An arginine, set in a helix alongside acidic and small nonpolar residues, is the most distinctive feature of this site on ketohydroxyglutarate aldolase from Ornithinimicrobium cerasi. The binder is a nanobody (VHH), numbered sequentially along its chain rather than by an antibody scheme. All structures and effects described here are computed, and none has been measured.

Target, possibly a single domain of the protein: MTSRRVTVTVDDGHVDAVLDVAAELARRGMTVESVLQALGIVTGTADHPEELRDVPGVLSVDAEQDVRLAPPGADVQAAEVSPDG

Starting nanobody: EVQLQESGGGLVQAGGSLRLSCAASGRTSRILAMGWFRQAPGKEREFVAEIFSSSDRTYYADSVKGRFTISRDNAKNTVYLQMNSLKPEDTAVYYCAALLLGRPNFDYWGQGTQVTVSS

Predicted structure:
Amino acid sequence: MTSRRVTVTVDDGHVDAVLDVAAELARRGMTVESVLQALGIVTGTADHPEELRDVPGVLSVDAEQDVRLAPPGADVQAAEVSPDG
Amino acid sequence: EVQLQESGGGLVQAGGSLRLSCAASGRTSRILAMGWFRQAPGKEREFVAEIFSSSDRTYYADSVKGRFTISRDNAKNTVYLQMNSLKPEDTAVYYCAALLLGRPNFDYWGQGTQVTVSS
Repeated sequence: MTSRRVTVTVDDGHVDAVLDVAAELARRGMTVESVLQALGIVTGTADHPEELRDVPGVLSVDAEQDVRLAPPGADVQAAEVSPDG
Repeated sequence: EVQLQESGGGLVQAGGSLRLSCAASGRTSRILAMGWFRQAPGKEREFVAEIFSSSDRTYYADSVKGRFTISRDNAKNTVYLQMNSLKPEDTAVYYCAALLLGRPNFDYWGQGTQVTVSS
């Protein structure tokens, strides 16, 4: 599986423990890049975002797919990321 | 940057106890967790114990549960591993490690401290 960008929302009852939730997410395979403690949000990447939902204190996990704007056979000079069409 | 310094290793008879210490310095505010790993000769490094930076949440390898205790002194930025009921199989170099924000795993390590358990 490829690594996907994830946004994890921590429930209101765990706002003071967002860093603990972040450390637990890291145990479950998340690379934690940012912790927005006042908002209860943890962001980063994960290969298996579905495994993060069981972490205590997690309200939601939103995983996004990489989006490559690869016009079919048109402009190949898109992002530094390679084309996918 | 984070720097980790272990101490407290040594030679001990089976059934005995040792306490390892790991002092962290530098940009310690980015540490999510600290832990202990060990490597016996000819074996891969293995997880021993972990403690979270902002709480006392801990995890242990099955092989050490009930015998080892990890703890932290926040005022000293120091993590301890209390090792009781030591067995010859616990002989290894013990490494302190830190998990930092933005890193995929534990990738800050101390130099290691030797623990030798004689029978």

The site comprises a helix, spanning target L19 to R27, and the strand that follows it. The nanobody initially meets the helix with CDR2, including a salt bridge from its E50 to target R27, while CDR1 and CDR3 touch the strand. Each variant is built on the incumbent, the best design so far, and compared with it.

## Variant 1: L99W

L99W, in CDR3, sharply decreases predicted affinity. The leucine only grazes target A26, and with tryptophan there is no reliably placed complex. The larger ring may not be accommodated in this background, but no contacts are available to confirm that.

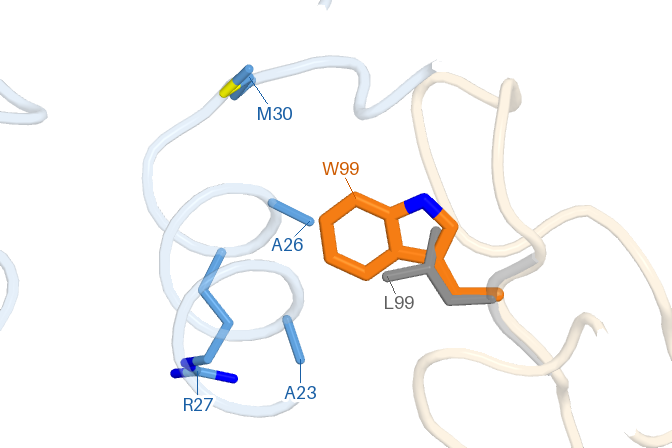
L99W overlaid on the incumbent's pose near target A23, A26, R27 and M30, with the old side chain gray, the new one orange and target residues blue. These views use one predicted model apiece and draw its polar contacts as dashes; only those that persist from model to model count as bonds in the text.

## Variant 2: P104S

Predicted affinity decreases greatly with P104S, also in CDR3. The proline makes only marginal contact with target T31, yet the serine variant has no dependable binding pose. Because proline restricts the backbone, its contribution may lie in shaping the loop.

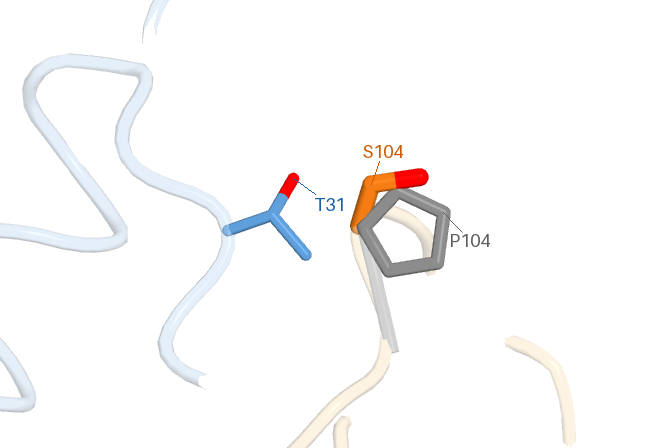
P104S beside target T31.

## Variant 3: S55K

The CDR2 change S55K causes a large decrease in predicted affinity. The serine hydrogen-bonds to target D20. Lysine could in principle pair with that carboxylate, but the variant cannot be docked with confidence, suggesting that a short hydroxyl suits the spacing better than a long, charged chain.

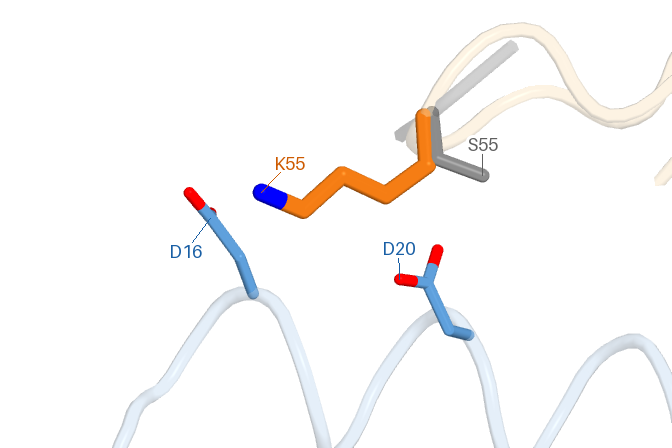
S55K with target D16 and D20.

## Variant 4: F52D

With F52D in CDR2, predicted affinity decreases steeply. The phenylalanine lies against target D20, A23, E24 and R27, covering successive turns of the helix. Aspartate gives up that broad surface and brings negative charge toward the acidic residues, either of which could explain why its pose is uncertain.

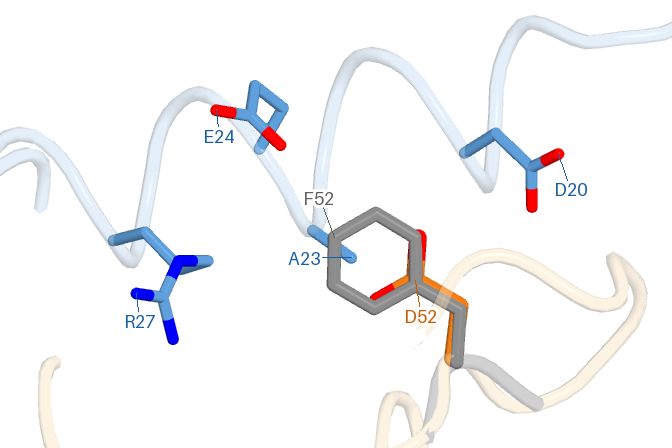
F52D overlaid on the incumbent's pose, with target D20, A23, E24 and R27.

## Variant 5: L101V

L101V leaves predicted affinity essentially unchanged. In CDR3, the leucine rests on target V32, whereas valine sits farther along the strand against S34 and V35. One nonpolar contact appears to substitute for another. With no clear gain, the incumbent keeps L101.

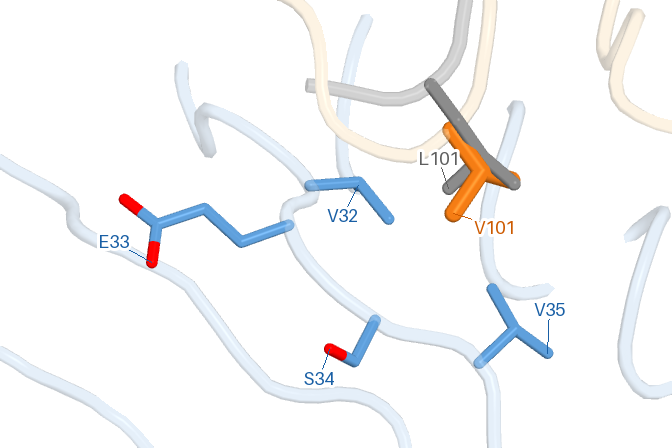
L101V along target V32, E33, S34 and V35.

## Variant 6: G102R

A large decrease in predicted affinity follows G102R. This CDR3 glycine forms a backbone-to-backbone hydrogen bond with target V32, and the arginine variant yields no trustworthy pose. Glycine's small size and flexibility may help the loop approach the strand.

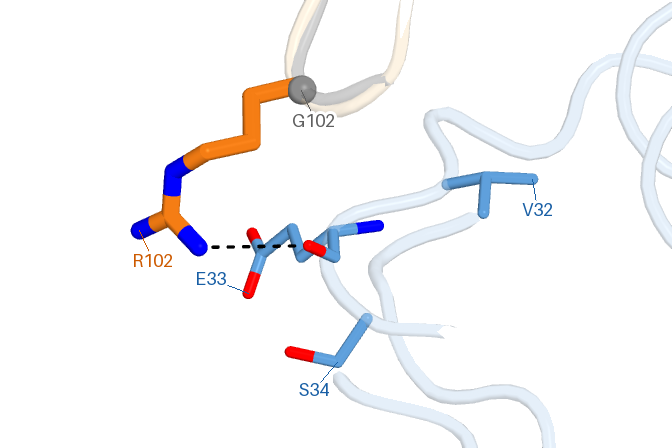
G102R next to target V32, E33 and S34.

## Variant 7: S54L

S54L, in CDR2, decreases predicted affinity substantially. The serine both touches target L19 and hydrogen-bonds to D20, while the leucine variant is not placed reliably. Leucine might seem a natural partner for L19, but it removes the hydroxyl and adds bulk beside a carboxylate, which probably outweighs any nonpolar benefit.

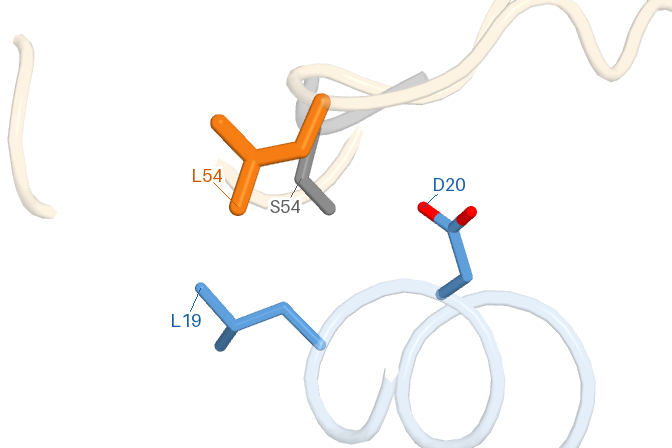
S54L overlaid on the incumbent's pose, with target L19 and D20.

## Variant 8: P104L

For P104L, the decrease in predicted affinity is large. The proline's light touch on target T31 gives way to an uncertain pose, as it does with serine. That both polar and nonpolar replacements fare poorly points toward a role for the proline ring itself.

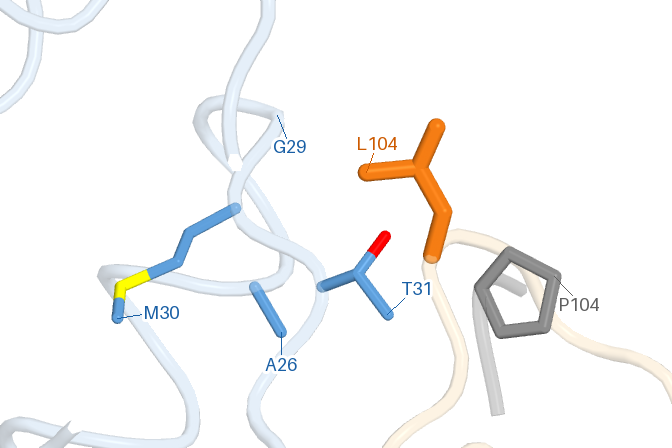
P104L near target A26, G29, M30 and T31.

## Variant 9: Y59F

Y59F decreases predicted affinity. This CDR2 tyrosine hydrogen-bonds to target E24 and lies against R27. Phenylalanine retains the ring and lacks only the hydroxyl, yet its complex is not confidently modelled, which implicates the bond to E24.

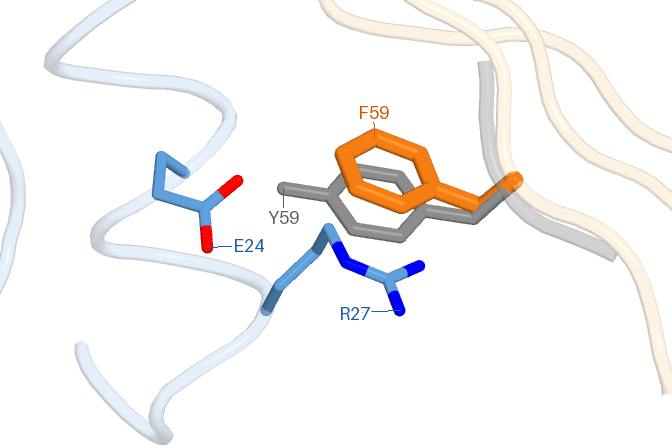
Y59F with target E24 and R27.

## Variant 10: A33I

Predicted affinity increases greatly with A33I, in CDR1. Alanine makes no consistent contact with the target, whereas isoleucine reaches target A23 and R27. The branched side chain probably fills spare room against the alanine methyl and the arginine's hydrocarbon stem, next to the surface covered by binder F52. A33I is carried forward in the new incumbent.

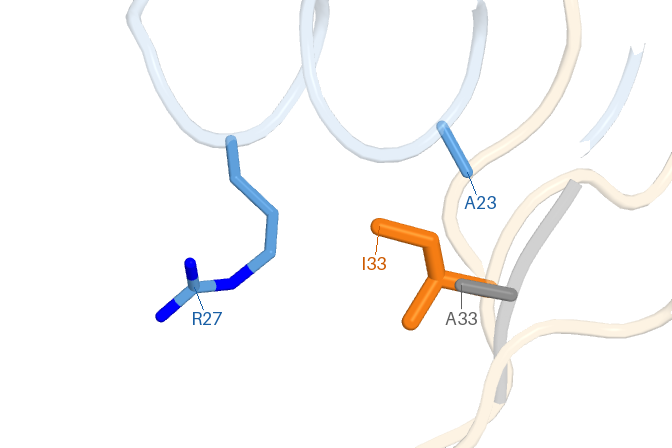
A33I with target A23 and R27.

## Variant 11: G102K

On the I33 background, G102K decreases predicted affinity. Lysine preserves the backbone hydrogen bond to target V32, and elsewhere binder E50 gains packing against target R27 and binder Y59 against target E24. These contacts do not explain the loss. Together with G102R, the result suggests that long basic side chains suit this position less well than glycine.

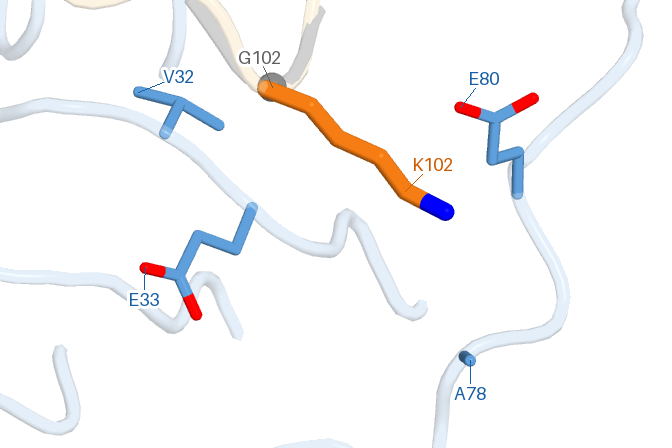
G102K with target V32, E33, A78 and E80, the old binder overlaid on the new pose.

## Variant 12: P104L

Tested again with I33 present, P104L still decreases predicted affinity sharply. This time the leucine is seen packing against target G29, in place of the proline's faint contact with T31. The new contact does not compensate, consistent with a cost in loop conformation.

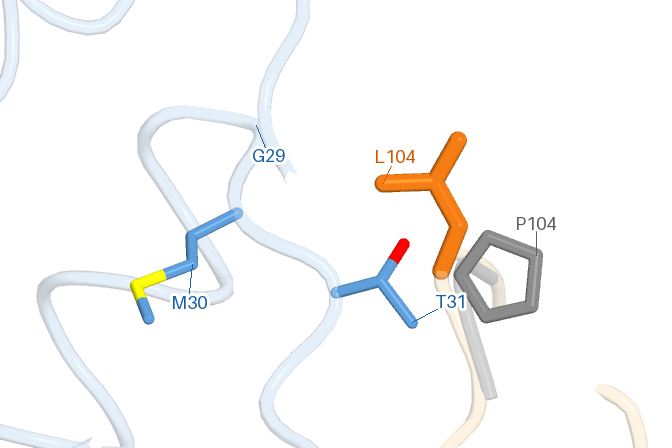
P104L beside target G29, M30 and T31.

## Variant 13: F52Q

F52Q produces a steep decrease in predicted affinity. The ring's packing on target D20, A23, E24 and R27 is replaced by a pose too uncertain to interpret. Glutamine is neutral, so charge repulsion cannot account for both this result and F52D; loss of the aromatic surface can.

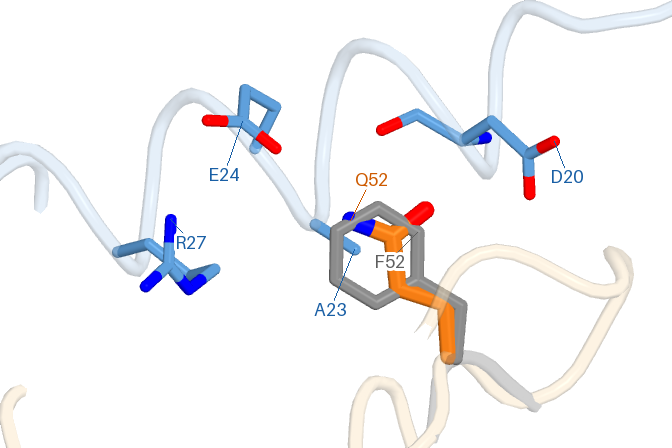
F52Q overlaid on the incumbent's pose, with target D20, A23, E24 and R27.

## Variant 14: F52G

Predicted affinity also decreases heavily with F52G. Where phenylalanine spans the helix face from target D20 to R27, glycine merely brushes R27. Binder E50 picks up packing on that arginine without making good the loss. Since glycine adds neither charge nor bulk, the missing ring is the likeliest cause.

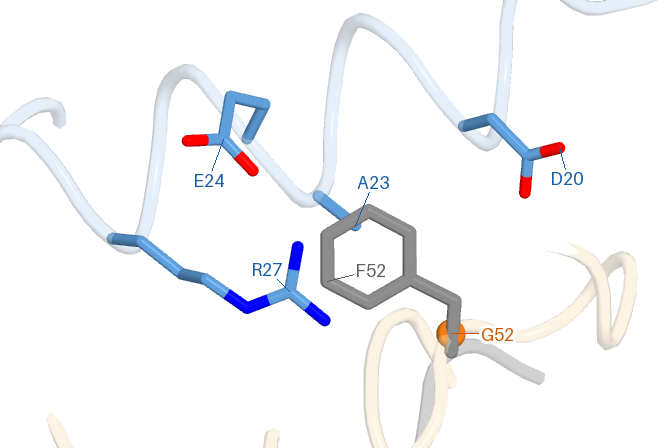
F52G facing target D20, A23, E24 and R27.

## Variant 15: R57L

The CDR2 change R57L decreases predicted affinity by a wide margin. Arginine contacts target E24 only lightly in the incumbent, and leucine has no persistent contact at all. So small a difference in contacts hardly explains the effect, but positive charge may matter near this acidic stretch even without close packing.

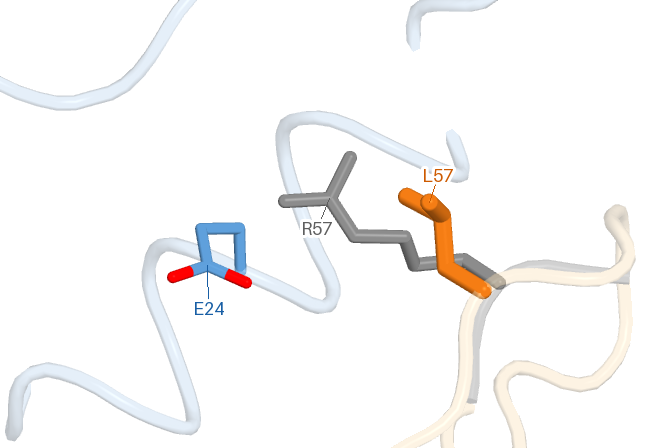
R57L near target E24.

## Variant 16: Y59E

With Y59E, predicted affinity decreases drastically. Tyrosine supplies a hydrogen bond to target E24 and a ring against R27, while glutamate gives no credible pose. Although it could attract R27, it also sets a carboxylate near E24. Like phenylalanine, it lacks the hydroxyl donor, and it forfeits the ring as well.

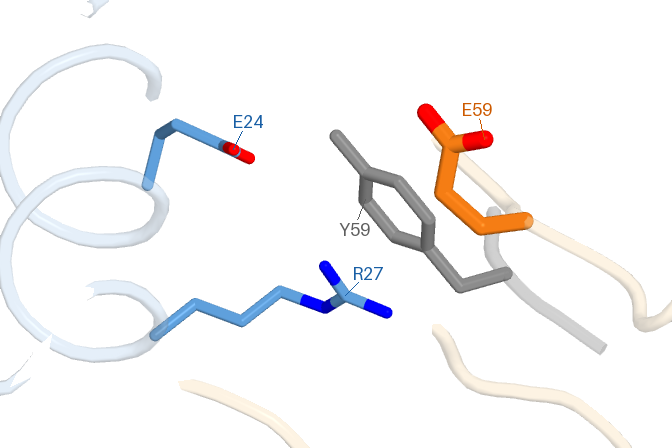
Y59E with target E24 and R27.

## Variant 17: P104E

P104E leads to a decrease in predicted affinity. Glutamate skims target T31 much as proline does, so the contacts offer no explanation. The penalty is milder than with serine or leucine, but again fits a preference for proline's constrained backbone.

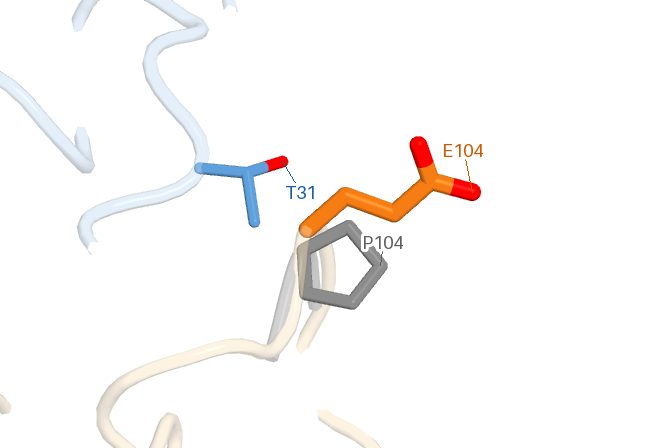
P104E beside target T31.

## Variant 18: L99W

Repeated on the I33 background, L99W increases predicted affinity. Leucine scarcely reaches target A26, whereas tryptophan packs against both A26 and R27. Binder Y59 also gains packing on target E24, while binder L32 loses its contact with target V32.

The only sequence difference from variant 1 is A33I, so the effect of tryptophan depends on that change. Isoleucine may steady the nanobody on the helix enough for the broad ring to settle beside the arginine. L99W is retained.

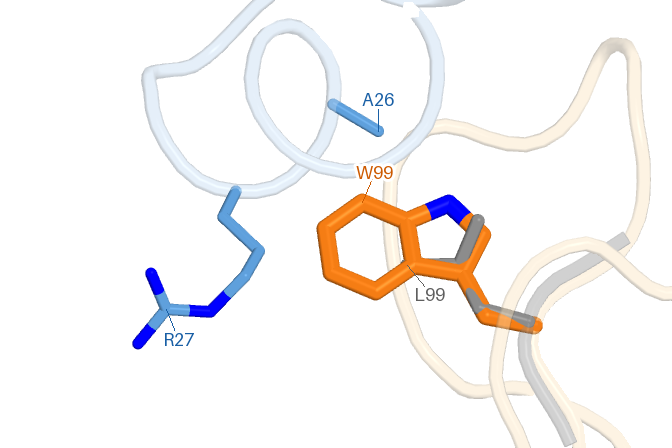
L99W with target A26 and R27.

## The final design

The best design overall is A33I+L99W. Its predicted affinity is far higher than that of the starting nanobody, and its interface is modelled with moderate confidence.

Final nanobody: EVQLQESGGGLVQAGGSLRLSCAASGRTSRILIMGWFRQAPGKEREFVAEIFSSSDRTYYADSVKGRFTISRDNAKNTVYLQMNSLKPEDTAVYYCAAWLLGRPNFDYWGQGTQVTVSS

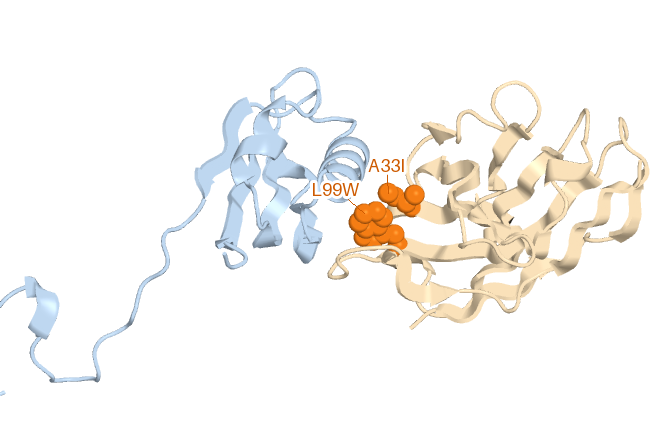
The whole final complex, with the target pale blue, the binder pale orange and side chains that differ from the start as orange spheres.

## What the predictions favor

The predictions favor surrounding target R27 with nonpolar and aromatic side chains while pairing its charge. Binder I33, F52, Y59 and W99 all pack against it, and E50, which was not varied, forms a salt bridge. Position 52 appears to need a broad ring across the helix face. Position 33 benefits from a branched aliphatic residue, and tryptophan at 99 helps only with that isoleucine in place.

The acidic side of the helix favors hydrogen-bond donors of suitable reach: binder S54 and S55 for target D20, and Y59 for target E24. Binder R57, which forms a salt bridge with E24 in the final model, is also worth preserving. Along the strand, binder position 101 accepts leucine or valine, glycine is preferred at 102, where the backbone bonds to target V32, and proline at 104 outperforms every replacement tried.

The changes predicted to weaken binding, and so to avoid, are loss of the ring at 52 or the hydroxyl at 59, bulky replacements for the serines at 54 and 55, and long basic residues at 102. Sparse contact alone does not mark a position as free to change, as R57 and P104 illustrate.